Designing a helical minibinder against GrpE

How can a small protein cover a greasy helical surface without stranding the polar groups scattered along it? That is the problem posed by this site on the co-chaperone GrpE from Legionellales, where leucines and phenylalanines lie among serines and threonines. Every structure and binding verdict here comes from computation, and none from experiment.

The target sequence, possibly a single domain of the protein: MQDEKPKDWKKIIEEAEQEASETSDSTEGLPQDTIASHPEYIELNNKLDTANQTADEHKEKAARAYAELENVRRRAERDVANAHRYGQDKLINSLLPVLDSLEQAISLAESNSAMAEGLALTLKLFLDTLTKFEVQEINPEGQMFNPEEHEAMSMQVLPDAKPNSVVTVFQKGYRLAGRVIRPARVIVAKNA

The starting binder, 64 residues forming two helices: SKPEEIAKEIQELAKEILKIIEEIIKMQKKGDKKNKKKMKKLLKKLRKLVRKLLKALKELAKAA

Co-folded model of the target and the binder:
């Protein structure tokens, strides 16, 4: 019998039958030749698999605990910052009419007069101080219109201006700590 | 509390400042040049109140 590698359907059927016969072999008869079937090796390998699975479970649990701790920390930091910001928001919003009125007084003053210079210095002192409280003005003249920070009052056809650029700032906007508390009210260039 | 008292002072100062600015604007619209002396007094008071308000803001930041 020289054919050790049959290659037809009969061989395939024989291999299936031979595999069924081989899976019924006795483990008591072959302890030294079949280390993978030895009871102590199987037990040790099962303990290894269990230990590895337990390690993976602990690793996953630790990762979830760390992620949850990070989420709780971030939320707590946000909650503290929001509480401080809410109090500052009300106060800063109550000051915006002062800034608007200063701007109006400056616009009515004669250019380069002592009154205009005094009002401008007062406004500058105000804005410089508010910058320390993370208040920034939004004064976008000559910039592109940004609906997140600007409110268009009207659009004008200006052939020499870039379309959607801010031509005039009617009322300055303000942001507090990066958040817009009042948009700038602007006139936007329109393409003809 | 102390921060709330400072915040209330700031709001009252803001009201006073607005009244002064409104008076300045009214005088500007009239174009009344003979009131130069009154205008100088209003500007001086305005700057004084603004500095006082800004000082109170700095105190509030330290108290909070």
């Amino acid at each position: 019998m020289q054919d050790e590698k049959p290659k037809d359907w009969k061989k395939i059927i024989e291999e299936a039958e031979q595999e069924a016969s081989e899976t019924s072999d006795s483990t008591e008869g072959l302890p030294q030749d079949t280390i993978a079937s030895h009871p102590e090796y199987i037990e040790l390998n099962n303990k290894l698999d269990t230990a590895n699975q337990t390690a993976d479970e602990h690793k996953e649990k630790a990762a979830r605990a760390y992620a949850e701790l990070e989420n709780v920390r971030r939320r707590a930091e946000r909650d503290v910052a929001n509480a401080h910001r809410y109090g500052q928001d009300k106060l800063i919003n109550s000051l915006l009419p002062v800034l608007d009125s200063l701007e109006q007084a400056i616009s009515l003053a004669e250019s380069n007069s002592a009154m205009a210079e005094g009002l401008a210095l007062t406004l500058k002192l105000f804005l410089d101080t508010l910058t320390k409280f993370e208040v920034q003005e939004i004064n976008p003249e000559g910039q592109m219109f940004n609906p997140e920070e600007h409110e268009a009052m009207s659009m004008q056809v200006l052939p020499d201006a870039k379309p959607n650029s801010v031509v005039t700032v009617f009322q300055k906007g303000y942001r507090l700590a990066g958040r817009v508390i009042r948009p700038a009210r602007v006139i936007v260039a329109k393409n003809a | 509390s102390k921060p709330e008292e400072i915040a209330k002072e700031i709001q009252e100062l803001a009201k006073e400042i607005l009244k002064i600015i409104e008076e300045i604007i009214k005088m500007q619209k009239k174009g009344d040049k003979k009131n130069k002396k009154k205008m100088k007094k209003l500007l001086k008071k305005l700057r004084k109140l603004v500095r006082k308000l800004l000082k109170a803001l700095k105190e509030l930041a330290k108290a909070a």

Binder helix 1 runs along the target from L91 to L108, and helix 2 mainly covers target M115 to F133. Each mutant carries substitutions in the binder and is compared with the reference, the best design so far, which is initially the starting binder.

1. Categorise L46->I: is it predicted to be affinity-enhancing, affinity-reducing or affinity-neutral? Result: strongly affinity-reducing. In helix 2, L46 only grazes target L102 and L119, yet the mutant yields no reliable complex. Isoleucine is equally greasy but branches nearer the backbone, so shape or helix preference may matter here.

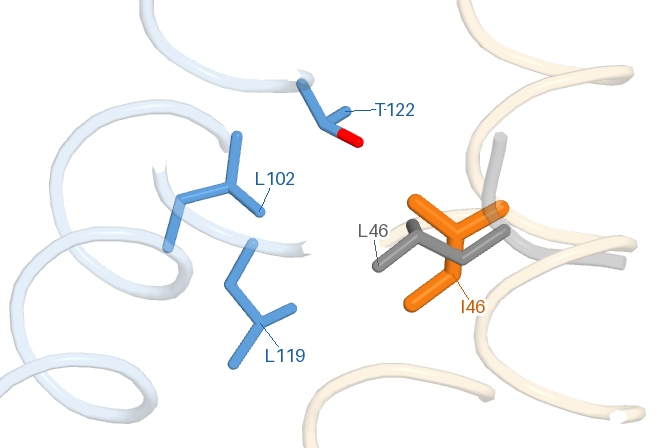
L46->I beside target L102, L119 and T122, with the old side chain gray, the new one orange and target residues blue. Here and below, any dashes link polar atoms that lie close in one sampled model; the text counts only contacts that most of the models share.

2. How is predicted binding affected by Q11->F, L54->M and L60->A? Result: very negatively. Q11 brushes target L91 and S94, L60 brushes target L91, and L54 rests against target L125, F126 and T129. The mutant cannot be placed with confidence, and blame cannot be divided among its substitutions.

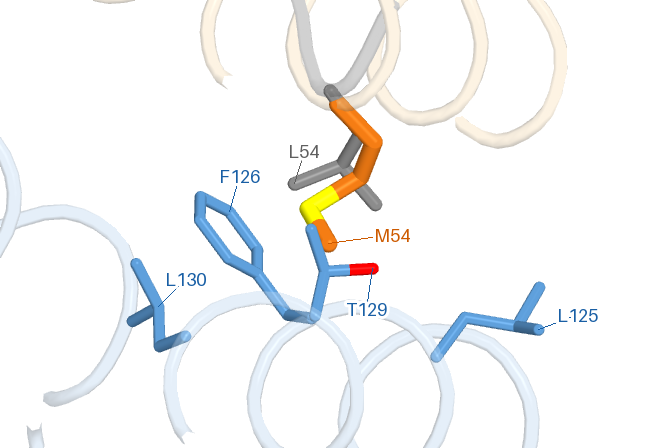
L54->M, laid onto the reference pose, with target L125, F126, T129 and L130.

3. How do M39->E, L46->M and L54->Q look for predicted binding? Result: very poor, with no credible bound arrangement. In the reference, M39 lies against target M115. A charge there could be costly, but the other two helix 2 positions also give up their leucines, so the cause is unresolved.

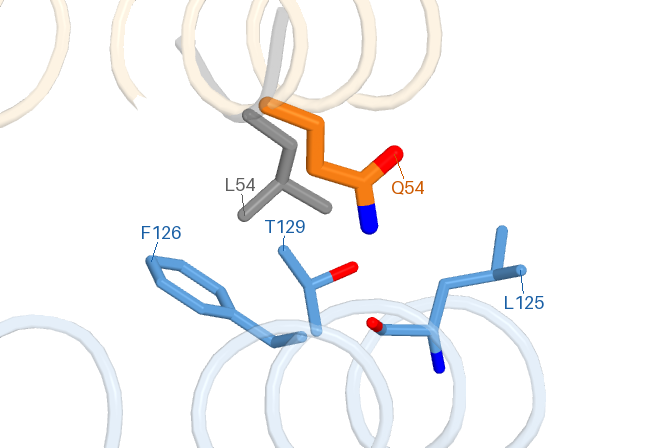
L54->Q, superimposed on the reference pose, with target L125, F126 and T129.

4. Categorise L53->Q by its expected effect on affinity. Result: affinity-neutral, so the reference stays. L53 sits against target L95 and F126, which glutamine only skims, and binder Q28 loses target M115. Meanwhile binder Q11, I17 and L43 gain contact with target L91, V98 and G118, respectively, which may offset the losses.

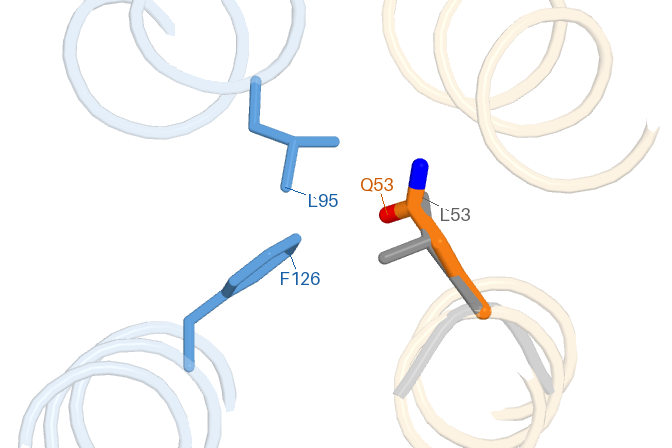
L53->Q with target L95 and F126.

5. How is modelled binding affected by L54->M alone? Result: negatively. Methionine keeps target L125 and T129 but loses F126, as does binder V50. The longer side chain may fit this spot poorly and disturb its neighbour. The decline is milder than in mutant 2, so the other substitutions there probably add harm.

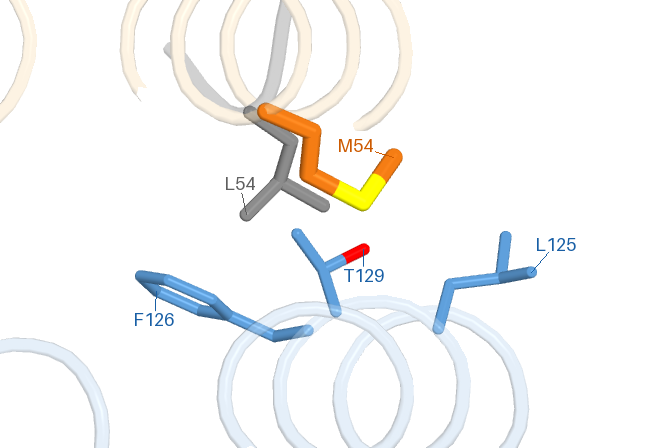
L54->M with target L125, F126 and T129.

6. How do I25->Y, L57->Y and K58->L look for computed binding? Result: very poor; no dependable complex emerges. In the reference, I25 meets target Q104, A105 and L108, and L57 meets target F133. Removing K58 should ease repulsion from target K132, but either bulky tyrosine might crowd the interface enough to outweigh that.

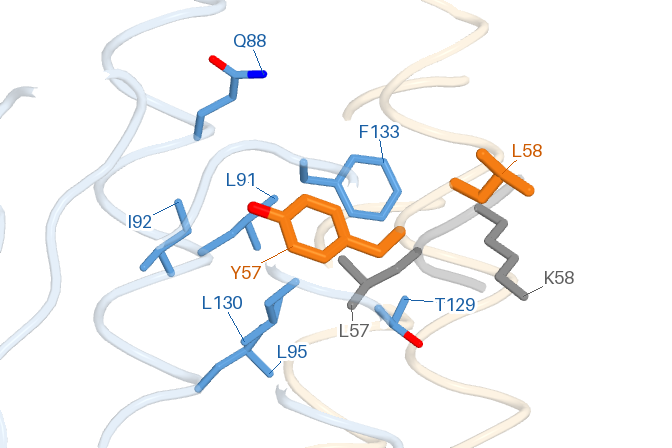
L57->Y and K58->L with target residues including L95, T129, L130 and F133.

7. Categorise K29->R, L54->N and K58->I by their joint predicted effect. Result: affinity-enhancing, and this mutant becomes the reference. N54 trades leucine's greasy contacts with target L125 and F126 for hydrogen bonds to the L125 backbone and to T129. I58 replaces a lysine near the like-charged target K132 and leans on target F133. R29, like the lysine before it, only grazes target Q104 and L108. Binder I10 and L57 also gain target L95, while L46 gains target T122. The new hydrogen bonds and relieved repulsion are plausible causes, though neither is tested alone.

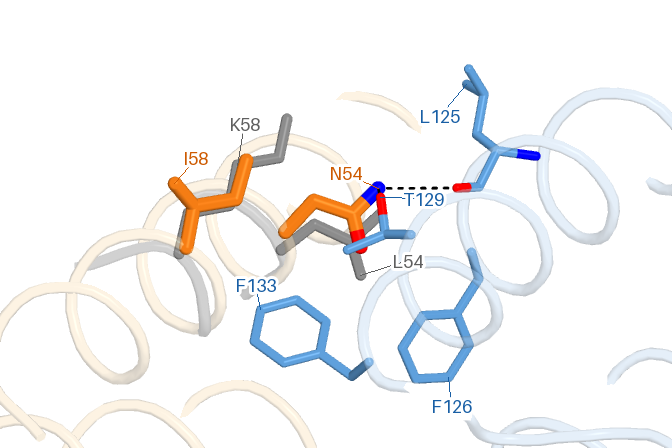
L54->N and K58->I with target L125, F126, T129 and F133.

8. How is expected binding affected by R29->K, L43->Y and A64->I? Result: very negatively, leaving the bound position uncertain. R29 and the terminal A64 make only faint contact, the latter with target H84. L43 nestles against target M115 and L119, where a tyrosine may be too large, although any of the three could contribute.

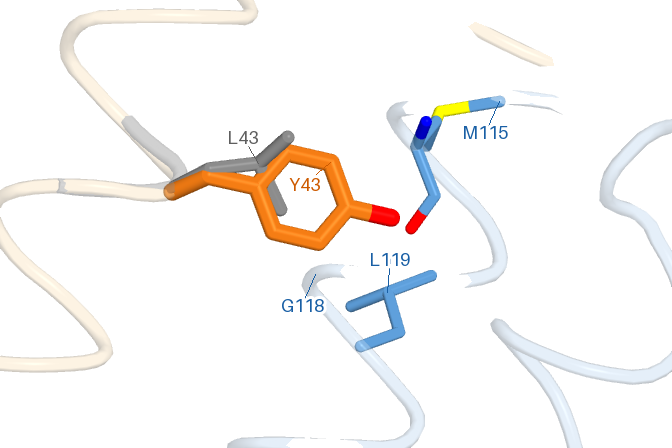
L43->Y, laid onto the reference pose, with target M115, G118 and L119.

9. How do I10->L, R51->T and L60->V look for predicted binding? Result: very poor, without a convincing complex. In the reference, I10 touches target L91 and L95, R51 lies along target L125, and L60 skims target L91. Threonine and valine both shorten their side chains and favor helices less, which could weaken helix 2.

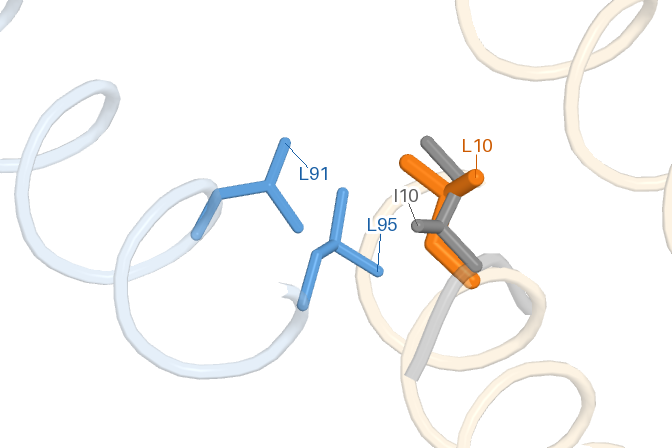
I10->L with target L91 and L95.

10. Categorise L18->V, L43->M and L57->E by their computed effect. Result: strongly affinity-reducing, and the mutant finds no trustworthy placement. L18 covers target P97 and V98, L43 covers target M115 and L119, and L57 covers target L95 and F133. A carboxylate in that last, oily setting is a likely liability, but all three contacts change together.

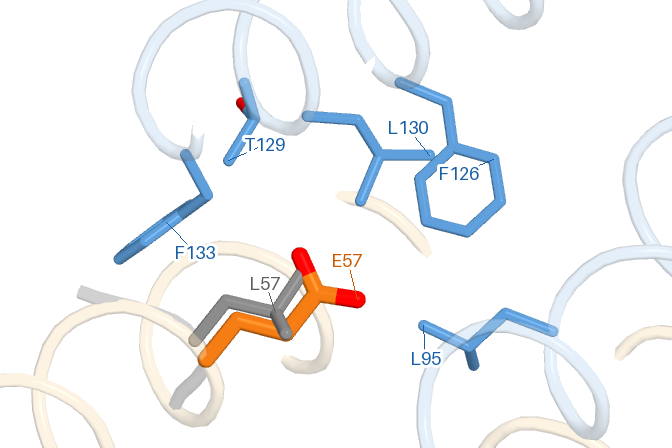
L57->E with target L95, F126, T129, L130 and F133.

11. How is predicted binding affected by L18->Y and I21->L? Result: negatively. L21 retains isoleucine's partners, target S101 and L102. Y18 keeps target P97 but exchanges V98 for S101, and binder I10 loses target L95. Giving up the hydrophobic V98 contact may be the cost, though the substitutions are not separated.

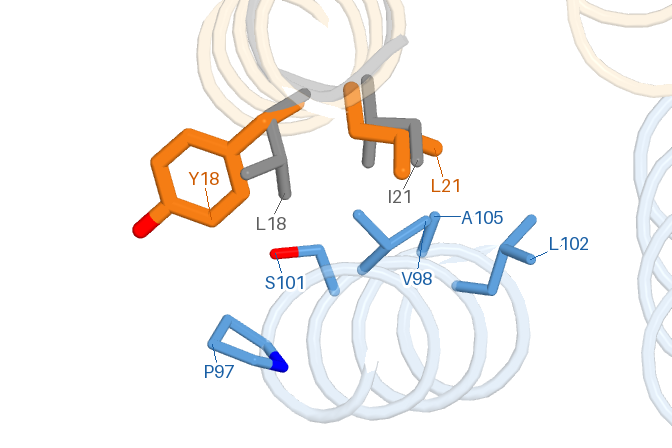
L18->Y and I21->L with target P97, V98, S101, L102 and A105.

12. How do Q11->Y and A14->R look for modelled binding? Result: promising; binding is predicted to improve, and both join the reference. Y11 lies against target L91, as the glutamine did. A14 scarcely reaches target L95 and V98, whereas R14 stretches across S94 and L95 and hydrogen-bonds to the S94 backbone. Binder L43 gains target G118 and N54 gains target F126, while I10 loses target L95. Arginine's long stem and polar tip seem suited to this mixed surface, but tyrosine may share the credit.

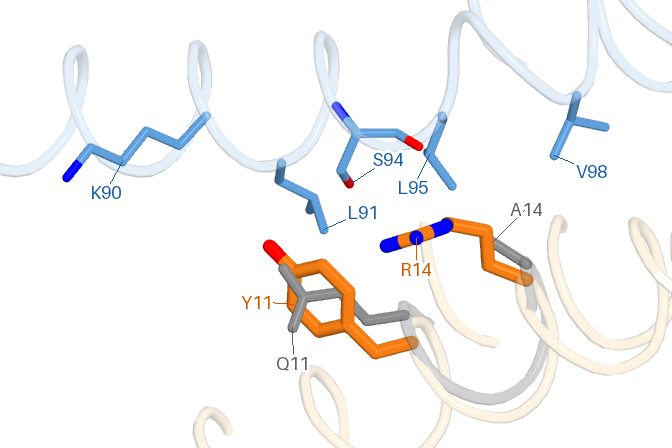
Q11->Y and A14->R with target K90, L91, S94, L95 and V98.

13. Categorise A64->Q by its predicted effect. Result: affinity-enhancing, and it is carried into the reference. At the binder's C-terminus, alanine and glutamine alike make only glancing contact with target H84. The contacts do not explain the gain.

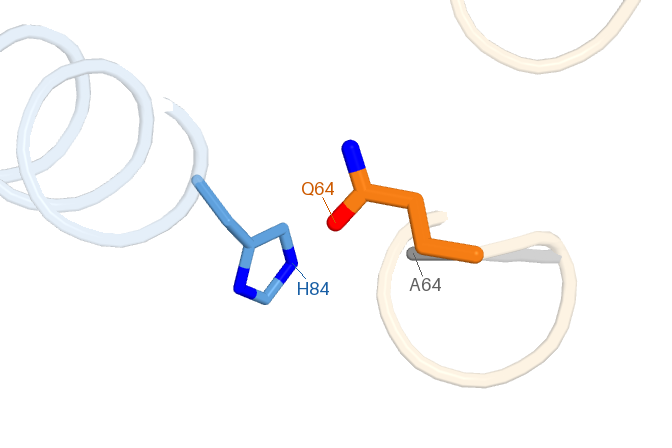
A64->Q with target H84.

14. How is computed binding affected by I25->L? Result: it isn't, really, and the reference keeps isoleucine. Leucine holds target Q104 and A105 but lets go of L108, while binder I58 regains a lapsed contact with target F133. This part of helix 1 appears to tolerate a different branching pattern.

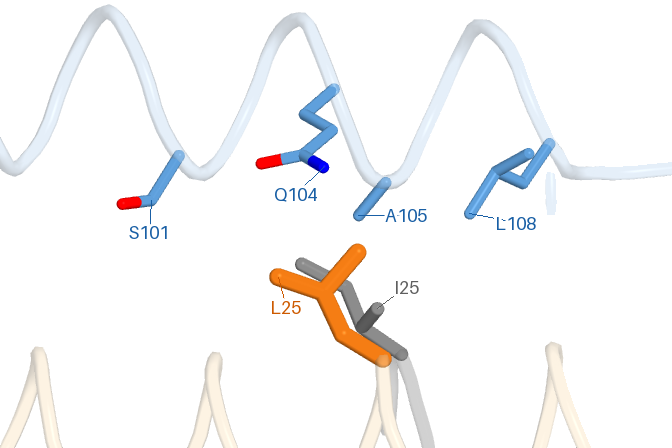
I25->L with target S101, Q104, A105 and L108.

15. How does I25->Q look for predicted binding? Result: unremarkable, with binding about unchanged and the reference retained. Glutamine loses target Q104, keeps A105 and L108, and hydrogen-bonds to the S101 backbone. Binder I10 picks up target L91, and R29 picks up target L108. These gains may compensate for the loss of a greasy side chain.

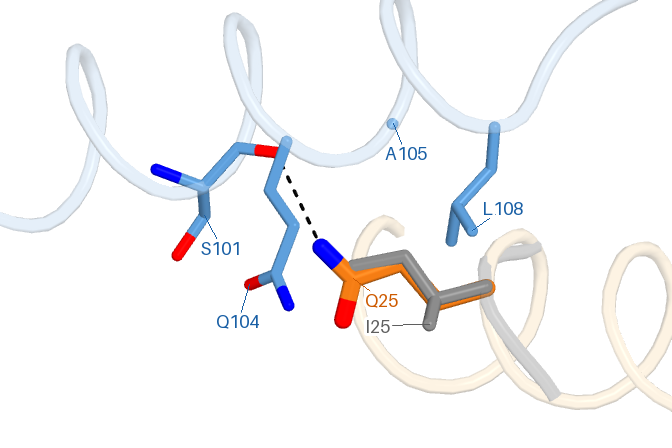
I25->Q with target S101, Q104, A105 and L108.

The best design overall is mutant 13, which carries Q11->Y, A14->R, K29->R, L54->N, K58->I and A64->Q. Its interface is confidently modelled, and it is predicted to bind far better than the starting binder.

Its sequence: SKPEEIAKEIYELRKEILKIIEEIIKMQRKGDKKNKKKMKKLLKKLRKLVRKLNKALIELAKAQ

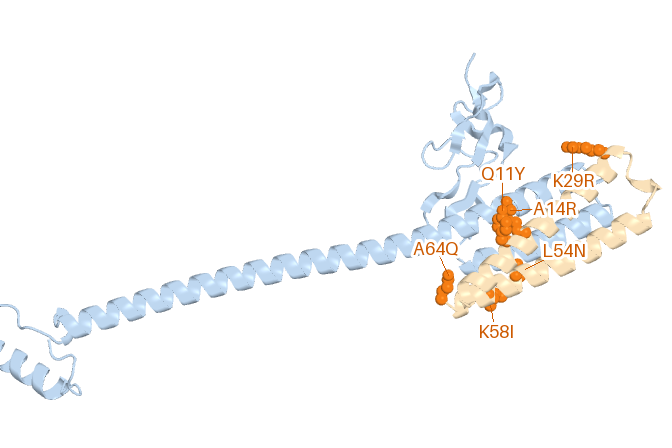
The whole final complex, with the target pale blue, the binder pale orange and side chains that differ from the start as orange spheres.

What does this target want from a binder? The predictions favor an aliphatic stripe on each helix. On helix 1, binder I17, L18 and I21 cover target P97, V98, S101 and L102. On helix 2, M39, L43 and L46 cover target M115 to T122, V50 and L53 meet target F126, and L57 and A61 meet target F133.

They also favor polar groups that find partners: binder R14 at the backbone of target S94, Q28 at the backbone of target A105, and the short N54 at target L125 and T129. An uncharged residue at binder position 58, near target K132, accompanies an improvement, and glutamine is preferred to alanine at position 64. Position 25 accepts isoleucine, leucine or glutamine, and position 53 accepts leucine or glutamine.

The clearest things to avoid are isoleucine at binder position 46 and methionine at 54, each predicted to weaken binding on its own. Tyrosine at 18, 25, 43 or 57 and glutamate at 39 or 57 are also suspect, though they appear only alongside other substitutions.